Target, DNA topoisomerase IV from Apibacter (possibly a single domain): MNKTIFFLFFICSCILHAQNKNLTCLDFTKGEFKSINDDNATLSSIIIRNGQKQLEITNQEYTYKKIHWLNDCDYSLFFSKKDSKKDPFKKYINHNGGIIVKMVKIENDVLYYKTSYFDGKKEVTSSGRLIKISNNSSFN

Starting nanobody, numbered sequentially along its chain: EVKLVESGGGLVQPGGSLRLSCAASGSTRPLLLMGWYRQTPGKQRDLVADITSRGTTDYGDSVKGRFTISRDNTKNTVYLQMNSLKPEDTAVYYCYGYLGAGKDYWGQGTQVTVSS

The site lay mostly on target strands, where the hydrophobic I36, I46, I131 and I133 were mixed with the charged E32, K34 and R129. In the starting binder, L32 and L33 of CDR1 rested on target S134 and K34. CDR2 formed salt bridges from D50 to target K34 and from D58 to target K34 and R129, while CDR3 reached target E32, I46, Y62 and I133. All structures, and every verdict on whether binding rose, fell or held, came from computation and not from measurement. Each mutant was built on and compared with the template, the best design up to that point.

Engineered into the template, Y98->I/G100->I/D104->E in CDR3 was predicted to loosen binding greatly. Binder Y98 had hydrogen-bonded to target E32 and lain against E32, I46 and I133, whereas binder G100 and D104 had only grazed the target. The mutant could not be placed reliably. Losing the tyrosine was a plausible cause, though the edits were not separated.

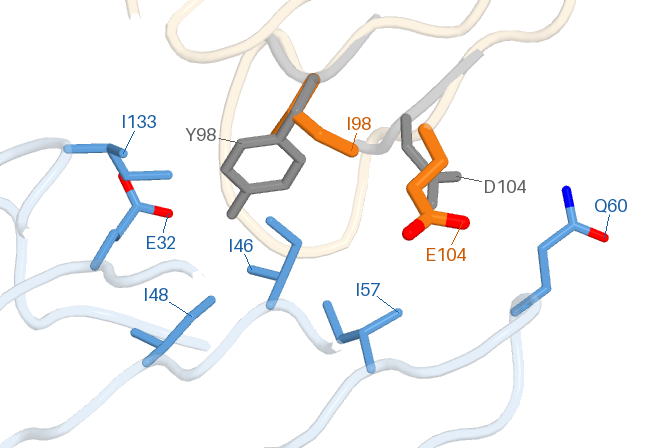
Y98->I and D104->E on the template's pose near target E32, I46, I57 and I133, with old side chains gray, new ones orange and target residues blue. In every panel, a dashed line is a polar contact in that particular model; the discussion ignores those that don't recur across predictions.

For T52->V/R54->E/Y98->W, the predicted change in binding was a decrease. The binder shifted to another pose: T52 in CDR2 had touched target I133, but V52 met target Y92 and H95. Binder E54 hydrogen-bonded to target Y92, and binder W98 lay on target P88, F89 and Y92. Together, the edits had traded the original site for an apparently poorer one.

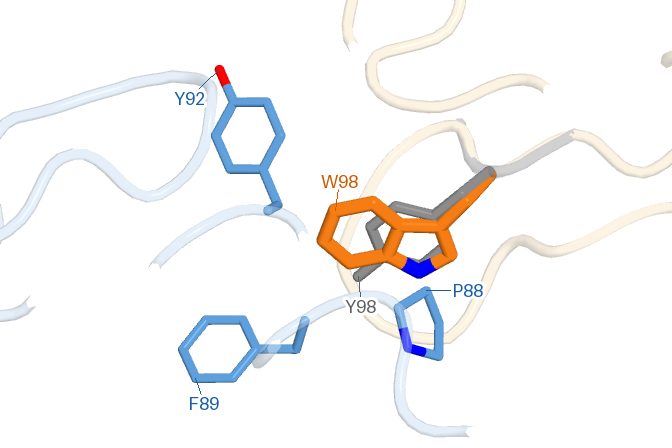
Y98->W near target P88, F89 and Y92, with the old binder laid onto the new pose.

With T56->Y in CDR2, the binder was predicted to hold the target more firmly. The threonine had hydrogen-bonded to target D109 and touched D109 and I131. Tyrosine gave up that bond but extended the packing to target V110, suggesting that a broad ring covered this hydrophobic patch better. Among other shifts, binder L32 and L33 gained target I133 and I46, and binder D58 lost its salt bridge to target R129. This mutant became the template.

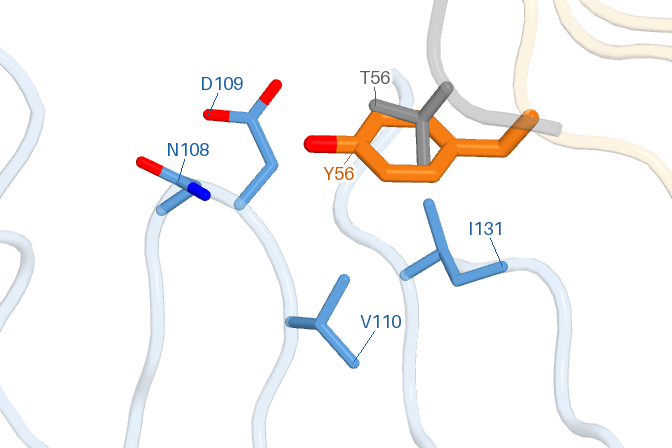
T56->Y beside target D109, V110 and I131.

Introduced alone, Y98->T loosened predicted binding sharply, and no dependable pose emerged. Threonine retained a hydroxyl, but was probably too short to reach target E32 while covering I46 and I133.

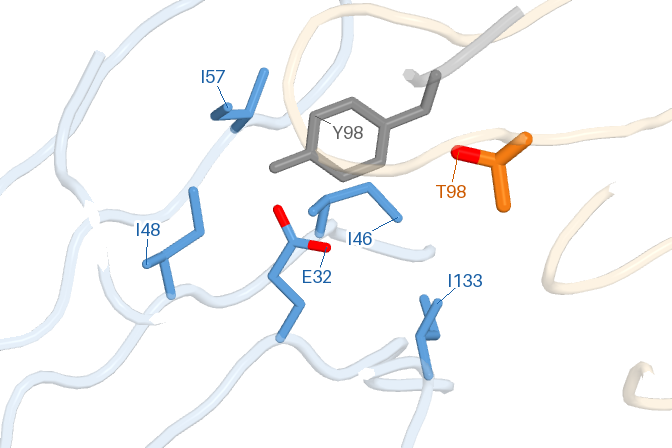
Y98->T among target E32, I46 and I133.

The computed effect of Y96->A, at the base of CDR3, was a large decrease in binding. The tyrosine had rested on target I46, and alanine made no lasting contact. Binder D58 also lost its packing on target K34 and a hydrogen bond to target S44, so the ring may have steadied more of the interface than it touched.

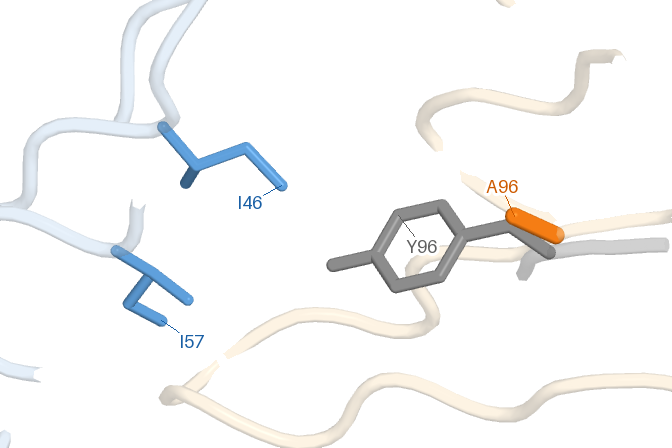
Y96->A near target I46 and I57.

With P30->I in CDR1, the binder was expected to hold the target about as firmly as before. Neither side chain engaged the target steadily, which probably explained the tolerance. Binder L33 regained contact with target K34, but the edit was not kept.

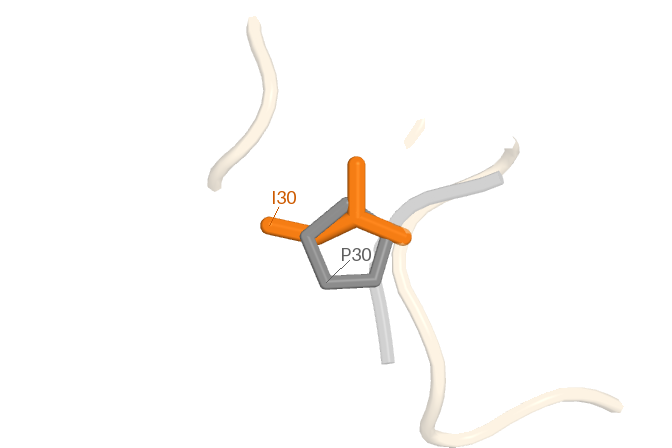
P30->I, with no target residue close enough to be drawn.

Placed in the template, Y98->E was predicted to weaken binding severely and yielded no trustworthy pose. It removed the ring from target I46 and I133 and would have set a negative charge beside target E32. Since uncharged replacements had also fared badly, repulsion was probably only part of the cost.

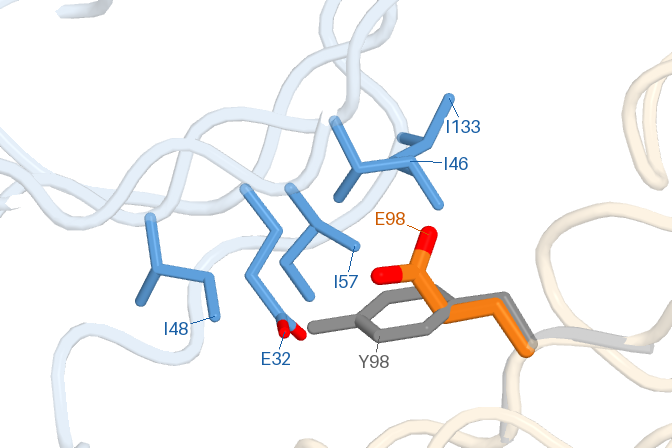
Y98->E on the template's pose, near target E32, I46 and I133.

For D50->S in CDR2, the prediction was a steep drop in binding. Aspartate had paired with target K34, whereas serine found no stable partner. Binder L32, L33 and Y56 also slipped off target I133, I46 and V110, respectively. A restored salt bridge from binder D58 to target R129 did not compensate, suggesting that the pairing at position 50 helped seat the whole binder.

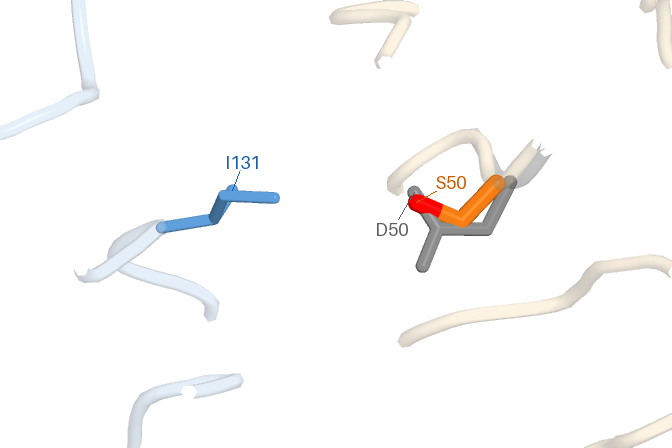
D50->S near target I131, with the old binder laid onto the new pose.

With D58->N in CDR2, the modelled binder gripped the target more firmly. Aspartate had made a salt bridge to target K34, a hydrogen bond to S44 and contact with I36, and asparagine kept only the last. Elsewhere, binder Y56 gained target I36, binder L33 returned to target K34, and framework R45 met target Q60. With binder D50 already paired to the lysine, a neutral amide may have sat more easily beside the hydrophobic target I36. The edit was carried forward.

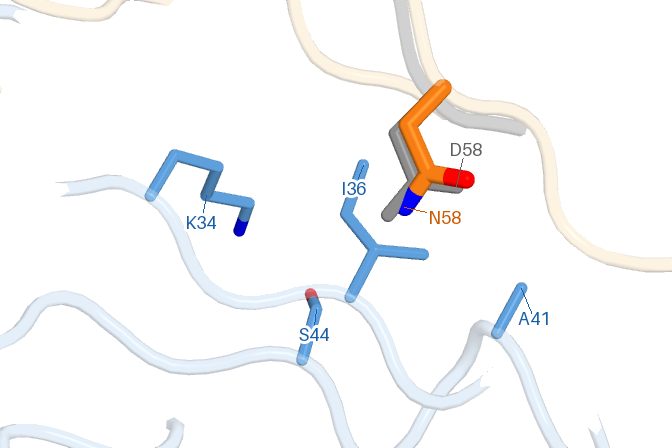
D58->N beside target K34, I36 and S44.

Built into this new template, D50->H/N58->L/A101->Q loosened predicted binding drastically, leaving no credible pose. Binder A101 had bonded to target E32 through its backbone, and binder N58 had touched target I36. Removing the acid that paired with target K34 could have been enough, although the other edits may have contributed.

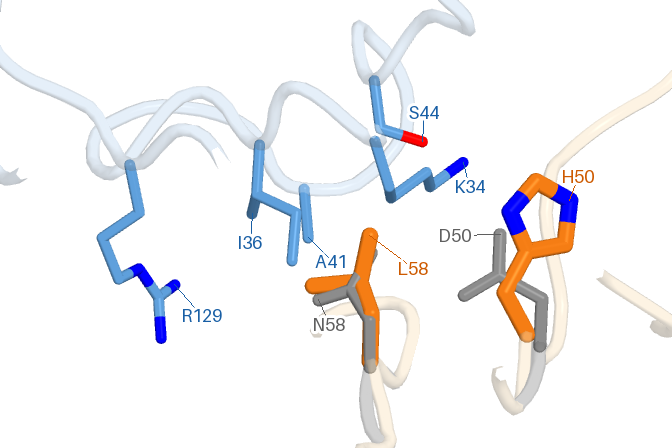
D50->H and N58->L on the template's pose, near target K34, I36 and S44.

For A101->G in CDR3, computed binding showed essentially no change. The hydrogen bond to target E32 survived, as suited a bond made by the backbone, although binder Y56 lost contact with target I36. The template kept its alanine.

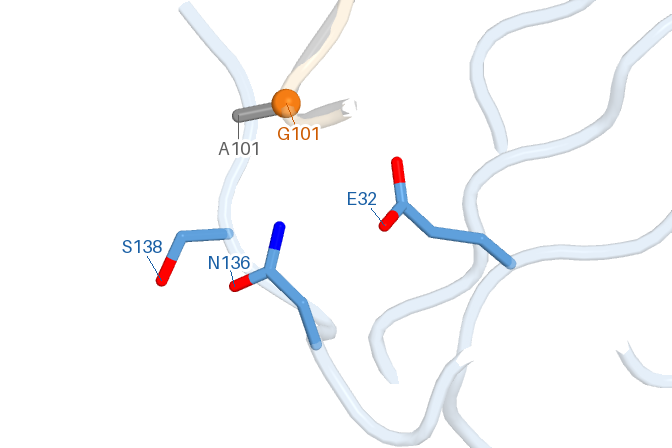
A101->G near target E32, N136 and S138.

With D50->N, the binder was predicted to hold the target far less firmly and had no reliable pose. Asparagine is close to aspartate in size but cannot form a salt bridge with target K34. The same swap had helped at binder position 58, so the charge appeared to matter specifically at position 50.

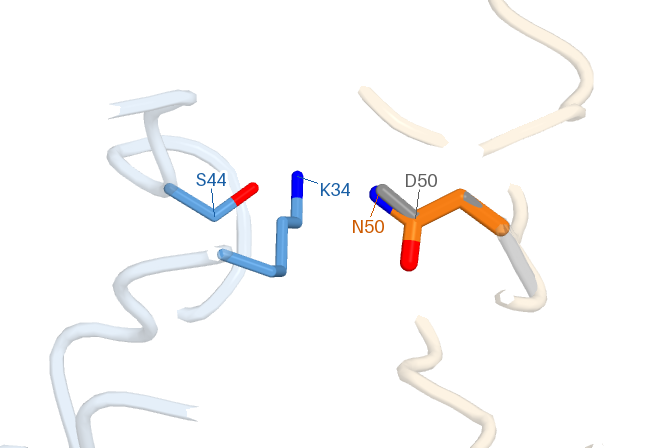
D50->N on the template's pose, beside target K34 and S44.

Added together, Y96->G/G100->D/D104->S cut predicted binding heavily, and the binder could not be positioned with confidence. The edits removed the ring lying on target I46, introduced an acid near target E32 and shortened the side chain that by now hydrogen-bonded to target Y62. Any of these could have hurt, though the first echoed Y96->A.

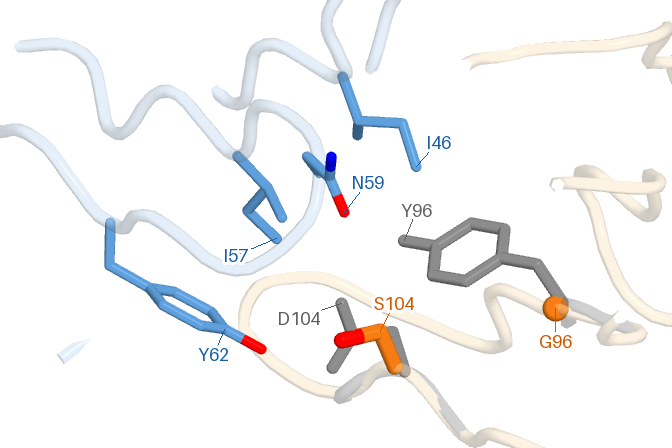
Y96->G and D104->S on the template's pose, near target I46, I57 and Y62.

The predicted result of G102->S in CDR3 was roughly unchanged binding. Like glycine, serine only brushed target E32, I48, L55, I57 and Y62, and framework R45 lost its contact with target Q60. A small side chain seemed to fit without adding anything, and the edit was not retained.

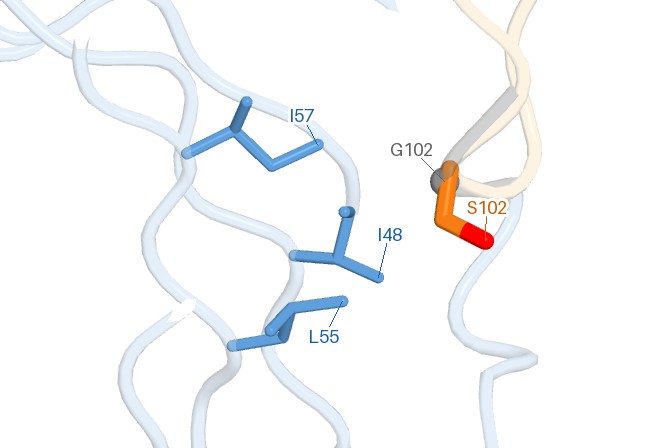
G102->S near target I48, L55 and I57.

With Y56->T/L99->K/D104->Q, the binder held the target less firmly in the model. Threonine recovered its hydrogen bond to target D109 and still touched I131, but lacked the tyrosine's contacts with target I36 and V110 and its hydrogen bond to R129. Binder position 99 had no steady contact before or after, and binder Q104 lost the bond to target Y62. Undoing the earlier gain at position 56 probably accounted for some of the decline.

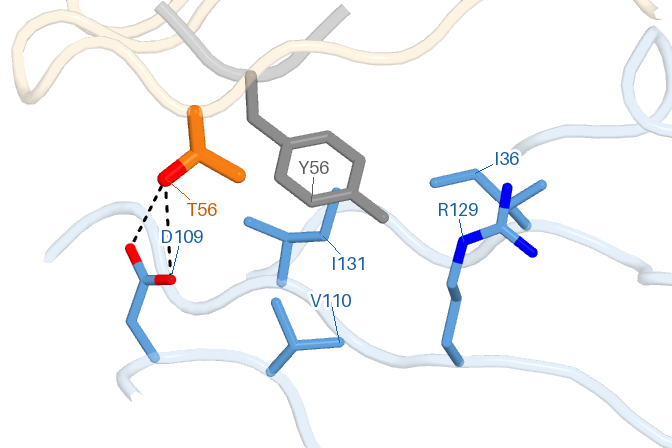
Y56->T among target I36, D109, V110, R129 and I131.

Made on its own, Y56->G was predicted to loosen binding a great deal. Glycine kept none of the contacts with target I36, V110, R129 or I131. The order of tyrosine, then threonine, then glycine suggested that this patch rewarded side-chain coverage.

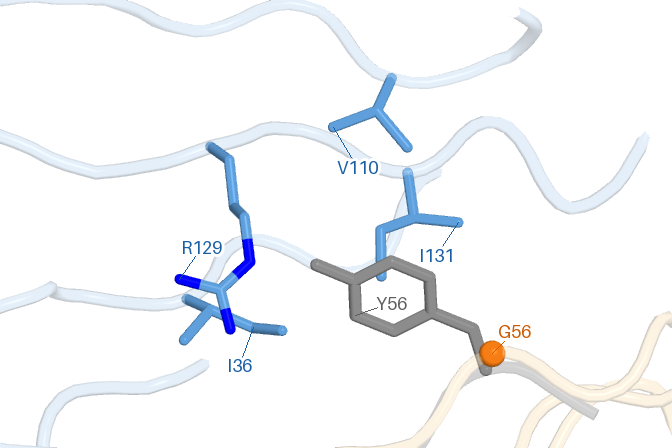
Y56->G near target I36, V110, R129 and I131.

For N58->Q/A101->I/D104->Y, the predicted change in binding was an increase. The longer amide of binder Q58 stayed on target I36 and reached hydrogen bonds with target K34 and the backbone of L43. Binder I101 kept the backbone bond to target E32 and added contact with N136. Binder Y104 exchanged the bond to target Y62 for packing on I46 and I57, while binder Y96 left target I46. Framework Y37 and L47 also gained hydrogen bonds to the target backbone at S44 and T42. No edit could be credited individually, and all three entered the template.

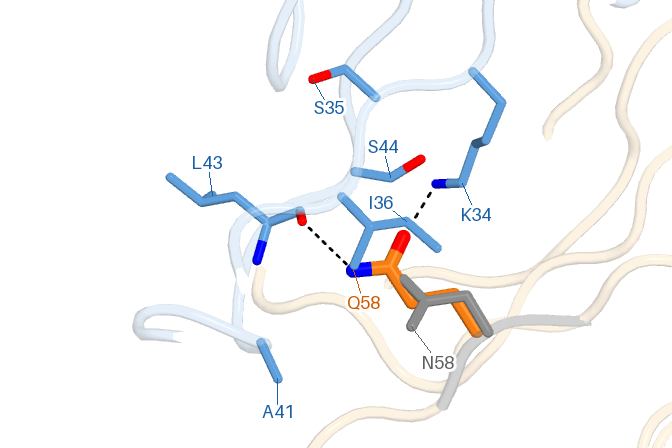
N58->Q among target K34, I36, L43 and S44.

With D50->Y/I101->R/G102->Y, the binder was expected to hold the target much less firmly, and no convincing pose was found. Binder D50 had bonded to target K34 and S44, while binder I101 and G102 had made backbone bonds to target E32 and Y62. Bulkier CDR3 side chains may have crowded the site, but losing the aspartate could have sufficed.

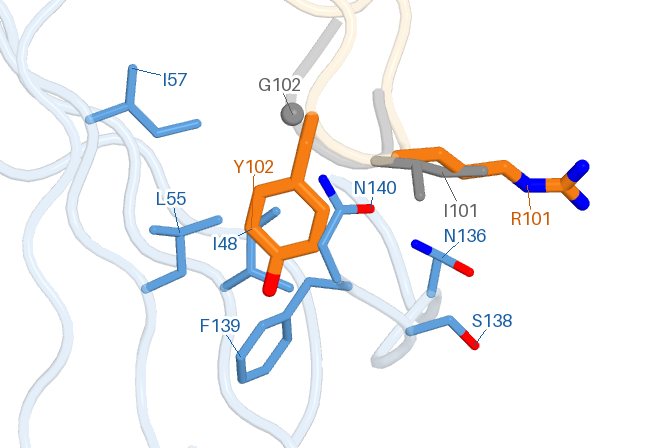
I101->R and G102->Y on the template's pose, near target I48, L55, I57 and N136.

The best design overall carried T56->Y/D58->Q/A101->I/D104->Y and was predicted to bind far better than the start, with a confidently modelled interface: EVKLVESGGGLVQPGGSLRLSCAASGSTRPLLLMGWYRQTPGKQRDLVADITSRGYTQYGDSVKGRFTISRDNTKNTVYLQMNSLKPEDTAVYYCYGYLGIGKYYWGQGTQVTVSS

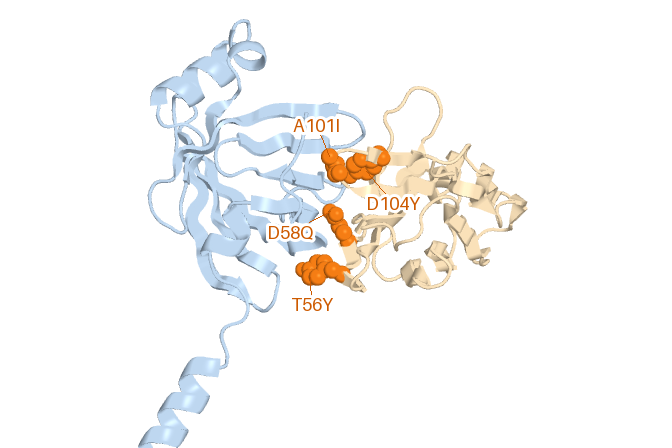
The final complex, with the target pale blue, the binder pale orange and side chains that differ from the start as orange spheres.

The predictions favored a binder with aspartate at 50 to pair with target K34, and tyrosine at 98 to bond with target E32 while covering I46 and I133. They also favored tyrosine at binder 56, spread over target I36, V110 and I131, and retention of binder Y96, which ended up hydrogen-bonded to target S44. At binder 58, a neutral amide suited the surroundings of target I36 better than an acid. Glutamine there, isoleucine at 101 and tyrosine at 104 over target I46 and I57 were supported only as a set. Binder positions 30, 101 and 102 tolerated the modest single changes tried, with the latter two bonding through their backbones. The predictions argued against removing the charge at binder 50, replacing Y98, or shrinking the rings at 56 and 96.